# Editing a minibinder against a Cupriavidus surface protein

The target is an RT0821/Lpp0805 family surface protein from Cupriavidus.

Target sequence: MTSRNLLTALALCATLSGVTTPVDAYFEHPLSGTVIGSMNKTEKDELLRAVNGVLDDGADRTAVPWSYPATGSRTEIKGKLTPIKSTTDQGQSCRQLNIRLQRAQKSGNWTGWFCKQSDGRWLSRKVPN

Starting binder: EEEELEESLYEFAAELDSSDESEKKEEMKKSFEAYLKLVEKFAEEIEDEEERRNFILYNLDKFFFIFIFYYPDLDFEFEIQ

Structure prediction before any mutation:
């Protein structure tokens, strides 16, 4: 039976490969690597409120800063919400929005279309052109 | 492949939006798992480990950015240790 000395040798061989791979473990836990995936309900609710406000009232090509303060052990979240273009599609008001977020070492950047539904909600969907 | 991933996101989001409220949390988990498998399938074609990781994280960000608007009351914190 191999002994504890082999574990020491494996630590020395970390540069050679073939040991536990932190990269594989990291890929098995993807939620911790994203800003939104790290957010609790209150943080998400505040982001959604800000996004809906920008979609309703923000000017195209004008970045709107957003942030959520650090609380206890939870780090600050910073973002920028930028409407890019506005159009009508299938009878709905639609706007393209860029969302940039940063929290500690995590960042996210997404651009997509939102269209205002008959019930007043803004939902993300494809918009041609 | 990026178009296929994005199409699947909007299809899953529409299915979630049409689900009964009592079923939305489980439906979202199923959609996430299906989407992650698809992302990992395309990621297998990327040889560089850093690029592969960034591809996966980038596409998971898309899931969260899209889905948070379809189910804003979902409070899910699932971290796999």
């Amino acid at each position: 039976m191999t002994s504890r000395n082999l574990l020491t040798a494996l630590a020395l061989c970390a540069t050679l490969s073939g040991v536990t791979t932190p990269v594989d473990a990291y890929f098995e836990h993807p939620l911790s690597g994203t800003v939104i995936g790290s957010m609790n309900k209150t943080e998400k609710d505040e982001l959604l409120r800000a996004v809906n406000g920008v979609l309703d009232d923000g000017a195209d090509r004008t970045a709107v800063p957003w942030s959520y303060p650090a609380t206890g052990s939870r780090t600050e979240i910073k973002g920028k919400l930028t409407p890019i273009k506005s159009t009508t599609d299938q009878g709905q008001s639609c706007r393209q929005l860029n969302i940039r977020l940063q929290r500690a070492q995590k960042s996210g950047n997404w651009t997509g279309w939102f269209c205002k539904q008959s019930d007043g909600r803004w939902l993300s969907r494809k918009v041609p052109n | 492949e990026e178009e296929e991933l994005e199409e699947s996101l909007y299809e899953f989001a529409a299915e979630l939006d049409s689900s009964d409220e009592s079923e939305k949390k489980e439906e979202m988990k199923k959609s996430f798992e299906a989407y992650l498998k698809l992302v990992e399938k395309f990621a297998e074609e990327i040889e560089d480990e850093e690029e592969r990781r960034n591809f996966i994280l980038y596409n998971l960000d898309k899931f969260f950015f899209i889905f948070i608007f379809y189910y804003p009351d979902l409070d899910f914190e699932f971290e796999i240790q």

Every structure and binding outcome here comes from computation, not experiment.

## Trial 1

Binder Tyr10 went to Gln, Asp61 to Gln and Gln81 to Thr. Tyr10 had rested on target Ser124, Arg125 and Lys126, and Asp61 on target Thr34, while Gln81 had no stable contact.

The edits were predicted to be severely damaging, and the starting design remained the parent. No reliable bound structure emerged. Losing the tyrosine's broad packing face may have contributed.

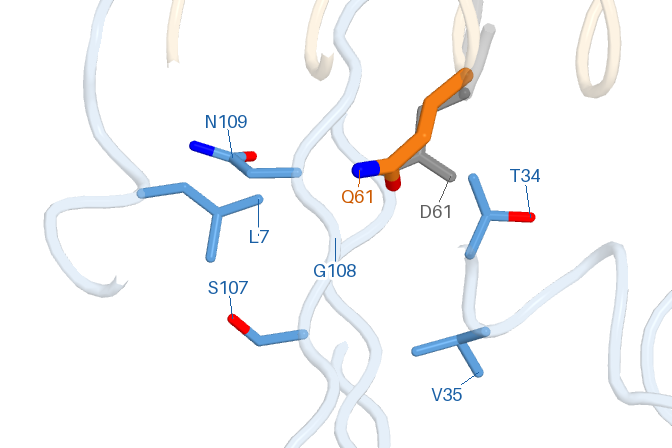
Binder Asp61 to Gln near target Thr34 and Val35, with the old side chain gray, the new one orange and target residues blue. Only one of the repeated predictions is pictured each time, with dashes for its possible hydrogen bonds; some don't hold up in repeat predictions, and the text doesn't count them.

## Trial 2

Binder Phe32 went to Lys, Phe65 to Lys and Phe69 to Met. Phe32 had touched target Leu31. Phe65 had sat among target Ile36, Ile99, Leu101, Gly108 and Trp110, and Phe69 against Leu48, Val51, Ile99 and Phe114.

Predicted binding fell sharply, with no dependable placement. Lysine was probably a poor match for these hydrophobic surfaces, since burying a charge without a partner is costly.

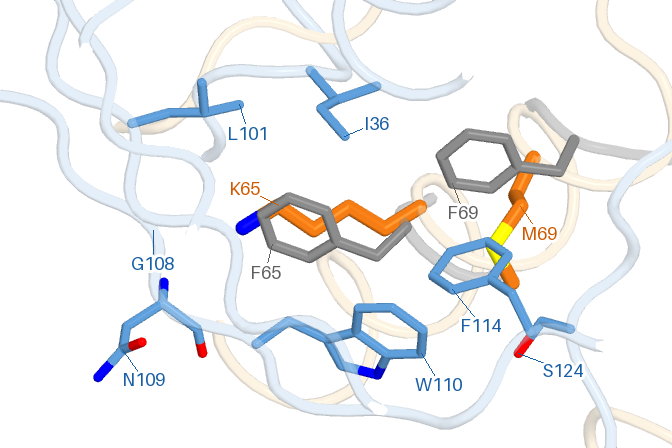
Binder Phe65 to Lys and Phe69 to Met, overlaid on the parent's pose near target Ile36, Trp110 and Phe114.

## Trial 3

Binder Glu40 went to Leu, Lys62 to Glu and Phe78 to Tyr. Lys62 had lain against target Trp110 and Phe78 against target Leu31; Glu40 had no regular partner.

This set was predicted to impair binding. Glu62 only grazed Trp110, Tyr78 lost steady contact, and binder Glu7's salt bridge to target Lys126 disappeared. Lysine's longer, positive side chain may suit the tryptophan ring better than a carboxylate does.

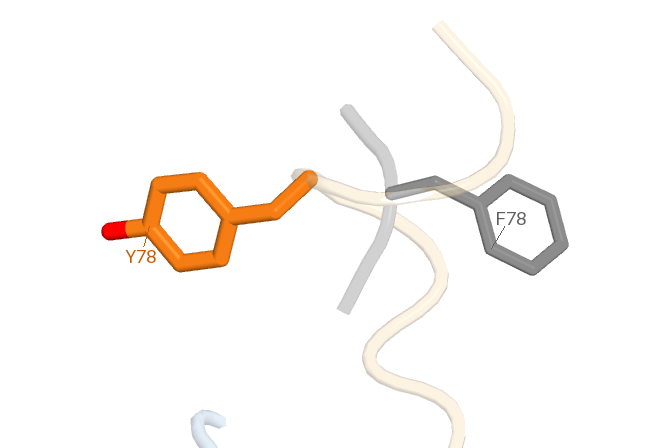
Binder Phe78 to Tyr, with the parent overlaid on the new pose and no target residue close enough to draw.

## Trial 4

Binder Tyr10 went to Arg, Phe69 to Lys and Ile80 to Val. Tyr10 had covered target Ser124 through Lys126, Phe69 had met the patch around target Leu48, and Ile80 had brushed target Glu28.

Heavy damage was predicted, and the binder found no convincing position. Plausibly, Lys69 brought charge into a nonpolar patch, while Arg10 faced two target residues that were already positive.

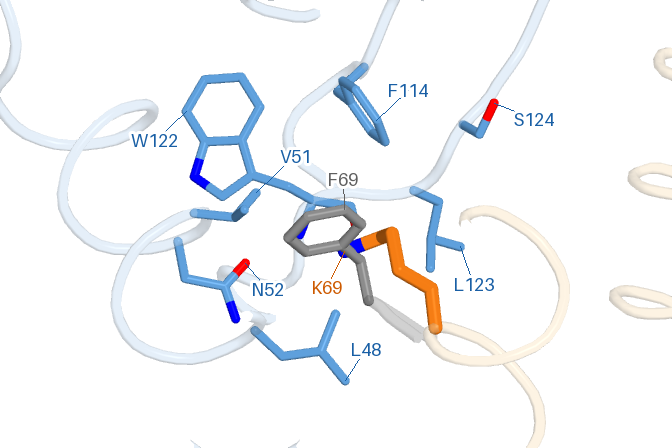
Binder Phe69 to Lys near target Leu48, Val51 and Phe114.

## Trial 5

Binder Arg53 went to Glu, Ile56 to Leu and Asp61 to Phe. Only Asp61 had consistently touched the target, at Thr34.

The combination was predicted to impair binding greatly and gave no trustworthy complex. Position 61 may need a polar group that phenylalanine cannot supply, although the other edits could share the blame.

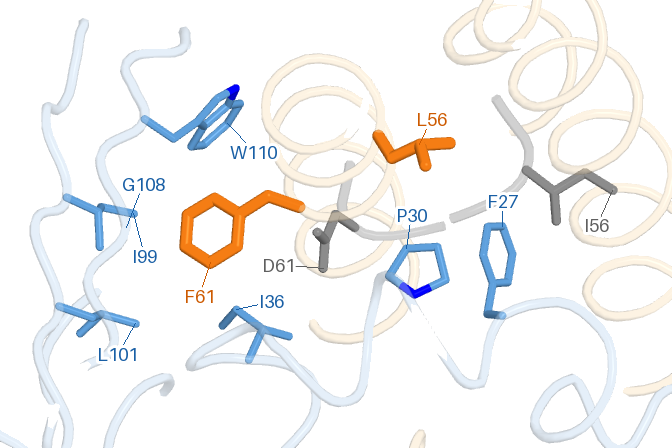
Binder Asp61 to Phe and Ile56 to Leu, with target Phe27, Pro30, Ile36 and Trp110.

## Trial 6

Binder Asp17 went to Ser, Ile66 to Arg and Ile80 to Leu. Asp17 had formed a salt bridge with target Arg121, Ile66 had leaned on target Trp110, and Ile80 had skimmed target Glu28.

The prediction was strongly unfavorable, leaving the binding mode unresolved. Serine cannot form a salt bridge, and arginine probably fitted poorly where a compact hydrophobic side chain had been.

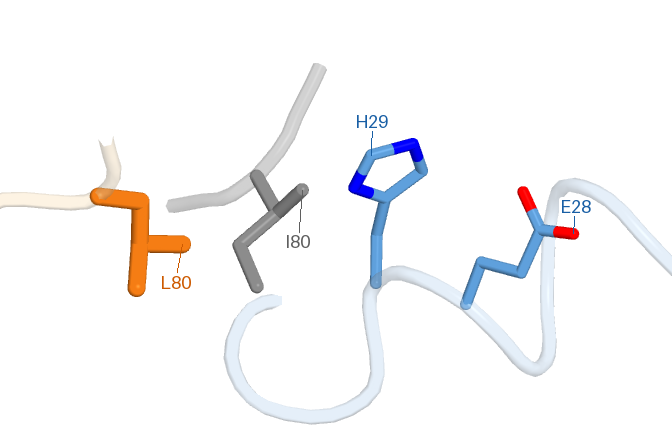
Binder Ile80 to Leu, overlaid on the parent's pose beside target Glu28 and His29.

## Trial 7

Binder Tyr10 went to Asn, Arg53 to Ile and Asp75 to Gln. Of these, only Tyr10 had held the target, along Ser124 to Lys126.

The edits were predicted to be damaging. Asn10 hydrogen-bonded to Ser124 and still touched Arg125 and Lys126, but the binder shifted. Despite some new contacts, binder Phe32 left target Leu31, Phe64 left target Thr34, and Phe65 left target Leu101. The new polar bond apparently did not make up for lost packing.

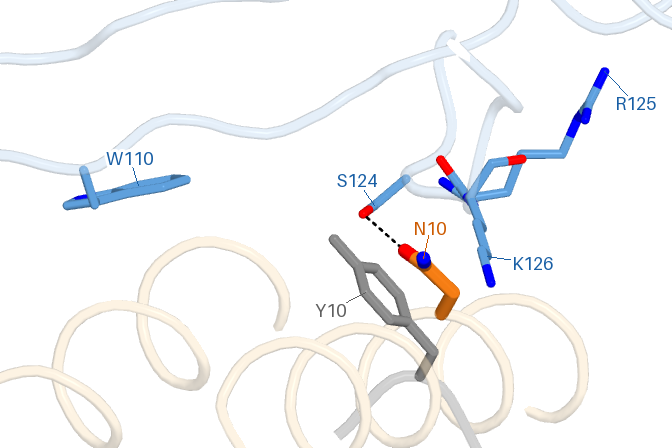
Binder Tyr10 to Asn beside target Ser124, Arg125 and Lys126.

## Trial 8

Binder Arg53 went to Leu, Tyr58 to Trp and Phe69 to Leu. Arg53 had no lasting contact, Tyr58 had grazed target Asn109, and Phe69 had packed against target Leu48, Val51, Ile99 and Phe114.

A large loss of binding was predicted, with no credible docked structure. Met, Lys and now Leu at position 69 had all accompanied this result, suggesting that the patch prefers an aromatic ring, though none was tested alone.

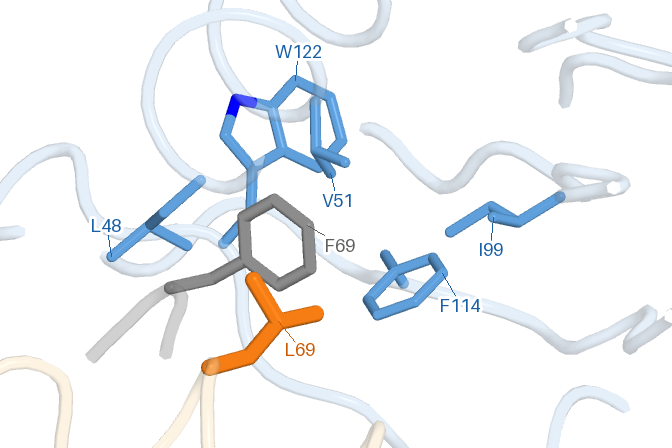
Binder Phe69 to Leu among target Leu48, Val51, Ile99 and Phe114.

## Trial 9

Binder Arg53 went to Gln, Phe64 to Leu and Ile80 to Gly. Phe64 had contacted target Leu31, Thr34, Ile36 and Gly37. Ile80 had just reached target Glu28, and Arg53 had no stable partner.

These edits were predicted to improve binding, and the variant became the parent. Leu64 kept all but the Gly37 contact, while Gln53 and Gly80 made no steady ones. A smaller hydrophobic side chain may seat more comfortably here, but the contacts alone did not explain the gain.

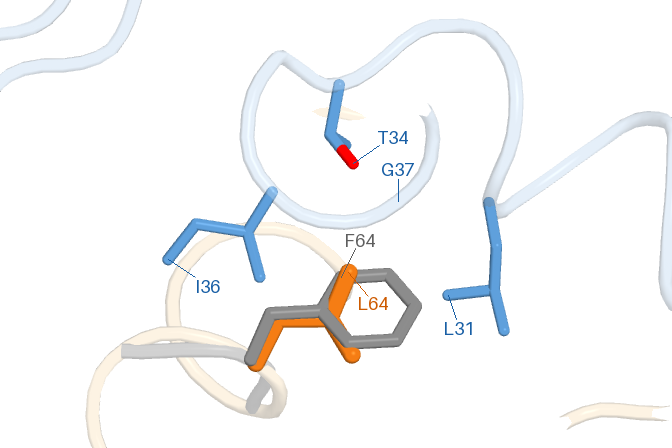
Binder Phe64 to Leu against target Leu31, Thr34, Ile36 and Gly37.

## Trial 10

Binder Glu49 went to Pro, Asp61 to Glu and Ile68 to Leu. Asp61 had touched target Thr34 and Ile68 target Leu48, while Glu49 had no consistent contact.

The set was predicted to be very damaging. Glu61 gained hydrogen bonds to the backbone of target Val35 and Ile36, and Leu68 touched target Ile36, Lys44 and Leu48. However, binder Phe65 lost target Leu101 and Gly108, and Leu64 lost Thr34. Disturbed central packing may have outweighed the additions.

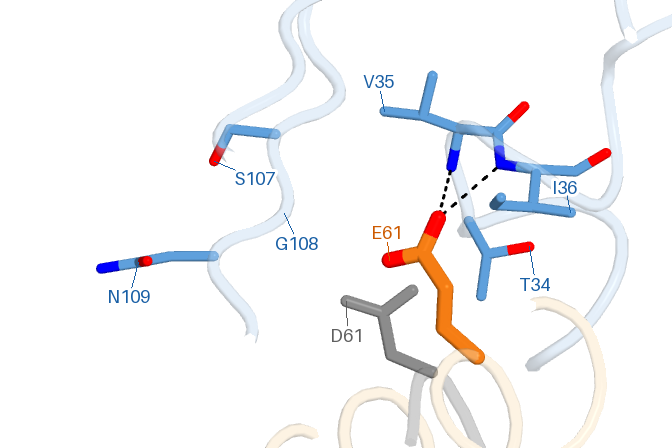
Binder Asp61 to Glu beside target Thr34, Val35 and Ile36.

## Trial 11

Binder Glu6 went to Val, Glu33 to Asp and Glu79 to His. Glu6 had lightly touched target Lys126, and the others had no regular contacts.

Binding was predicted to suffer. Val6 lost that contact, His79 brushed target Glu28, and the binder moved, giving up the parent's hydrogen bond from Tyr10 to target Ser124. Why such peripheral edits moved it was unclear.

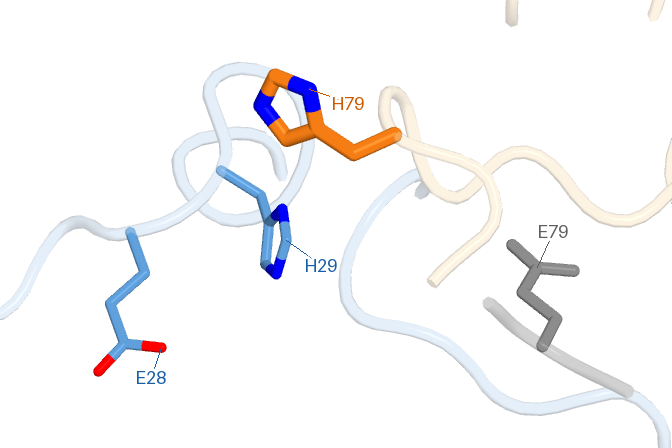
Binder Glu79 to His near target Glu28 and His29, with the parent overlaid on the new pose.

## Trial 12

Binder Ile68 went to Phe, Pro72 to Tyr and Phe76 to Ile. Ile68 had met target Leu48, Pro72 had skirted target Asp45 and Leu48, and Phe76 had rested on target Leu31.

Together they were predicted to impair binding. Phe68 touched target Lys44 and Leu48, and Tyr72 hydrogen-bonded to target Asn52 and the Trp122 backbone, but Ile76 left Leu31. The added bulk may have displaced the binder, which lost Asp17's salt bridge to target Arg121 and Tyr70's bond to the target Ser124 backbone.

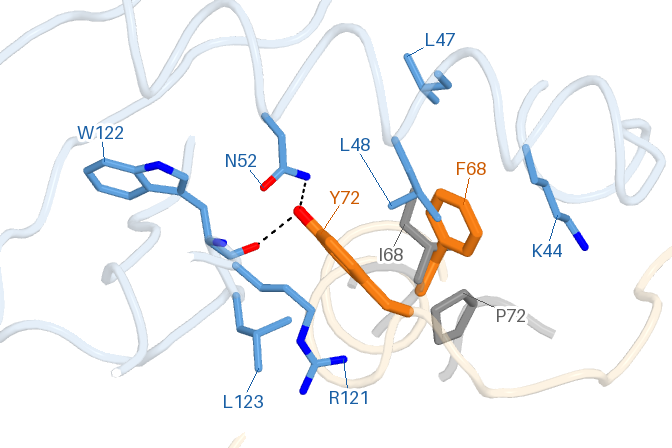
Binder Pro72 to Tyr and Ile68 to Phe near target Lys44, Leu48, Asn52 and Trp122.

## Trial 13

Binder Asp17 went to Glu, Phe76 to Pro and Phe78 to Tyr. Asp17 had paired with target Arg121, and both phenylalanines had touched target Leu31.

The predicted damage was large. In a shifted complex, Glu17 lay against target Leu123 without the salt bridge, Pro76 met target Gly37, and Tyr78 had no firm contact. Keeping the charge was apparently not enough, and uncovering Leu31 probably added to the cost.

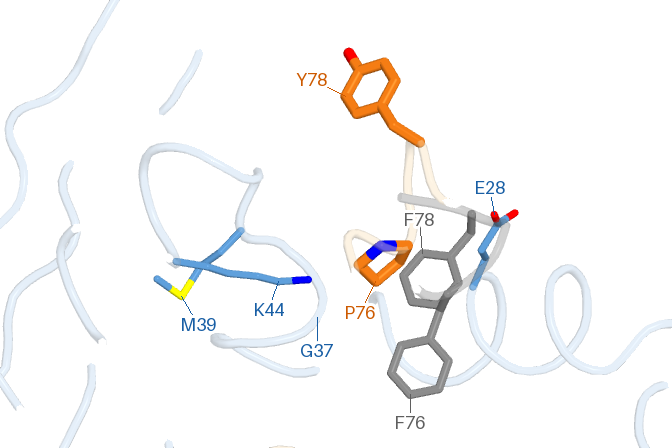
Binder Phe76 to Pro and Phe78 to Tyr near target Gly37 and Lys44, with the parent overlaid on the new pose.

## Trial 14

Binder Glu49 went to Pro, Leu57 to Asn and Asp61 to Glu. Leu57 had covered target Gly33 and Thr34, Asp61 had touched Thr34, and Glu49 had no steady partner.

The combination was predicted to be advantageous and became the parent. Asn57 kept only Gly33. Glu61 packed against target Thr34, Val35, Ile36 and Gly108 and hydrogen-bonded to the Val35 and Ile36 backbone, probably thanks to its extra reach.

Trial 10 had shared Pro49 and Glu61, so the difference lay in keeping Ile68, introducing Asn57, or both.

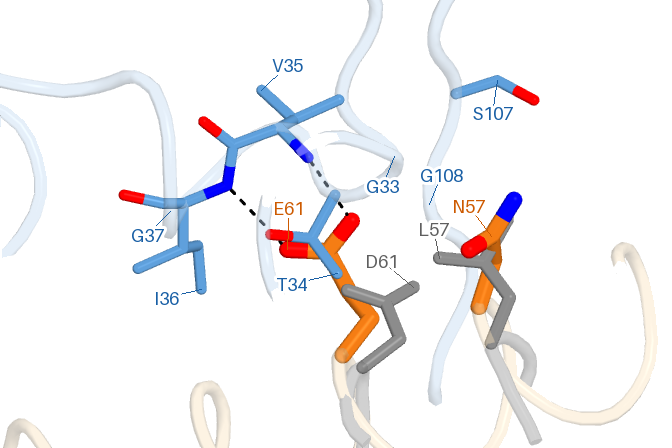
Binder Asp61 to Glu and Leu57 to Asn along target Gly33 to Gly37.

## Trial 15

Binder Ile68 went to Leu, Phe76 to Trp and Phe78 to Leu. Ile68 had touched target Ile36 and Leu48, and Phe76 target Leu31. Phe78 had no stable contact in this parent.

These edits were predicted to be damaging. Leu68 and Trp76 both lay against target Lys44 instead, though Leu78 picked up Leu31. Binder Asp17's salt bridge and Phe65's contact with target Gly108 vanished. As in trial 10, leucine at 68 accompanied poorer Phe65 packing, hinting that isoleucine's branching fits better.

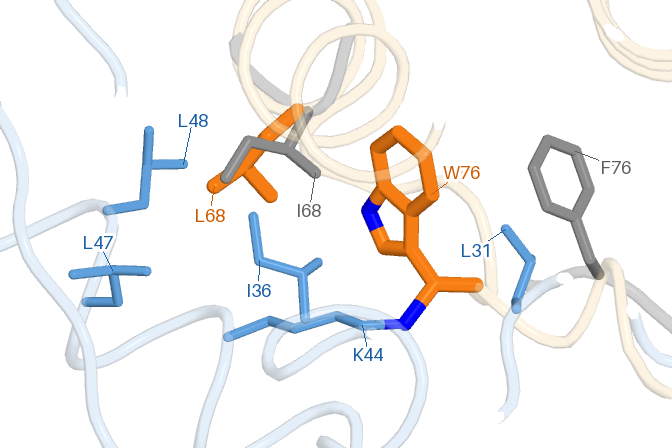
Binder Ile68 to Leu and Phe76 to Trp near target Leu31, Lys44 and Leu48.

## Trial 16

Binder Glu40 went to Arg, Leu60 to Ile and Tyr70 to Lys. Glu40 had no regular contact, and Leu60 had covered target Pro30 and Leu31. Tyr70 had packed on target Leu123 and Ser124, hydrogen-bonding to the latter's backbone.

Weaker binding was predicted. Arg40 grazed Pro30, Ile60 traded Leu31 for target Thr34, and Lys70 made no lasting contact. Losing both the tyrosine's ring and its hydrogen bond was the likeliest cause.

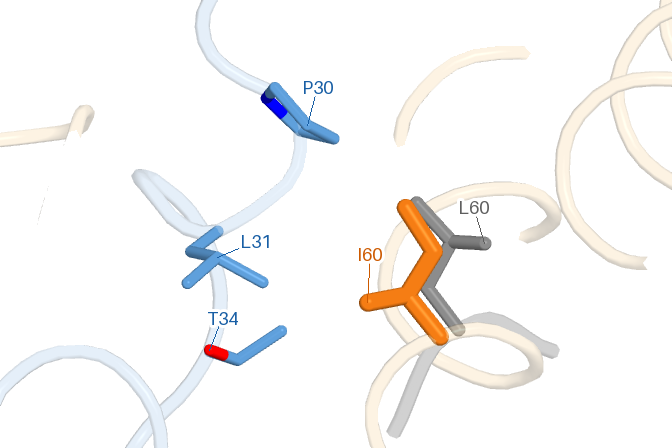
Binder Leu60 to Ile against target Pro30, Leu31 and Thr34.

## What this target wants from a binder

The best design came from trial 14 and was predicted to bind far better than the start. It carried Gln53, Leu64 and Gly80 from trial 9, plus Pro49, Asn57 and Glu61.

Final binder: EEEELEESLYEFAAELDSSDESEKKEEMKKSFEAYLKLVEKFAEEIEDPEERQNFINYNLEKFLFIFIFYYPDLDFEFEGQ

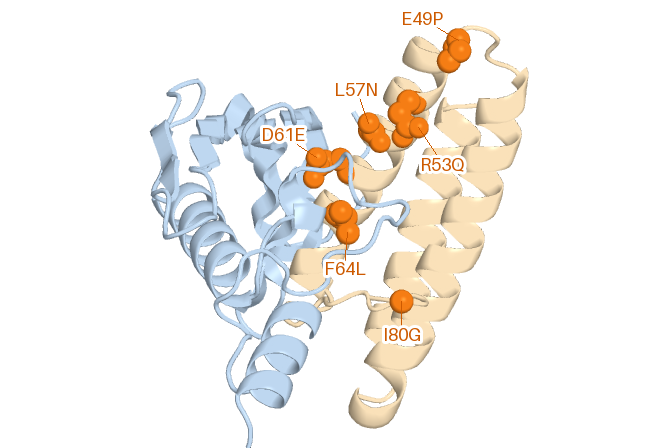
The final complex, with the target pale blue, the binder pale orange and side chains changed from the start as orange spheres.

The predictions favor a hydrophobic face on the binder's third helix: Phe65 between target Ile36 and Trp110, Phe69 against target Leu48, Val51 and Phe114, and Ile68 beside them. Binder Leu60, Leu64, Phe32 and Phe76 cover target Leu31, while Lys62 and Ile66 rest on Trp110.

Around that core, they favor binder Glu61, paired with Asn57, reaching the target Val35 and Ile36 backbone. Tyrosines at 10 and 70 pack and hydrogen-bond at target Ser124, and Asp17 and Asp73 pair with target Arg121 and Lys41.

Because edits came in groups, single-position lessons remain inferences. The predictions argue against charges at binder positions 65, 66 and 69, replacing the interface's aromatic anchors at 10, 69 and 70, swapping Ile68 for Leu or Phe, and gaining new contacts at the expense of central packing.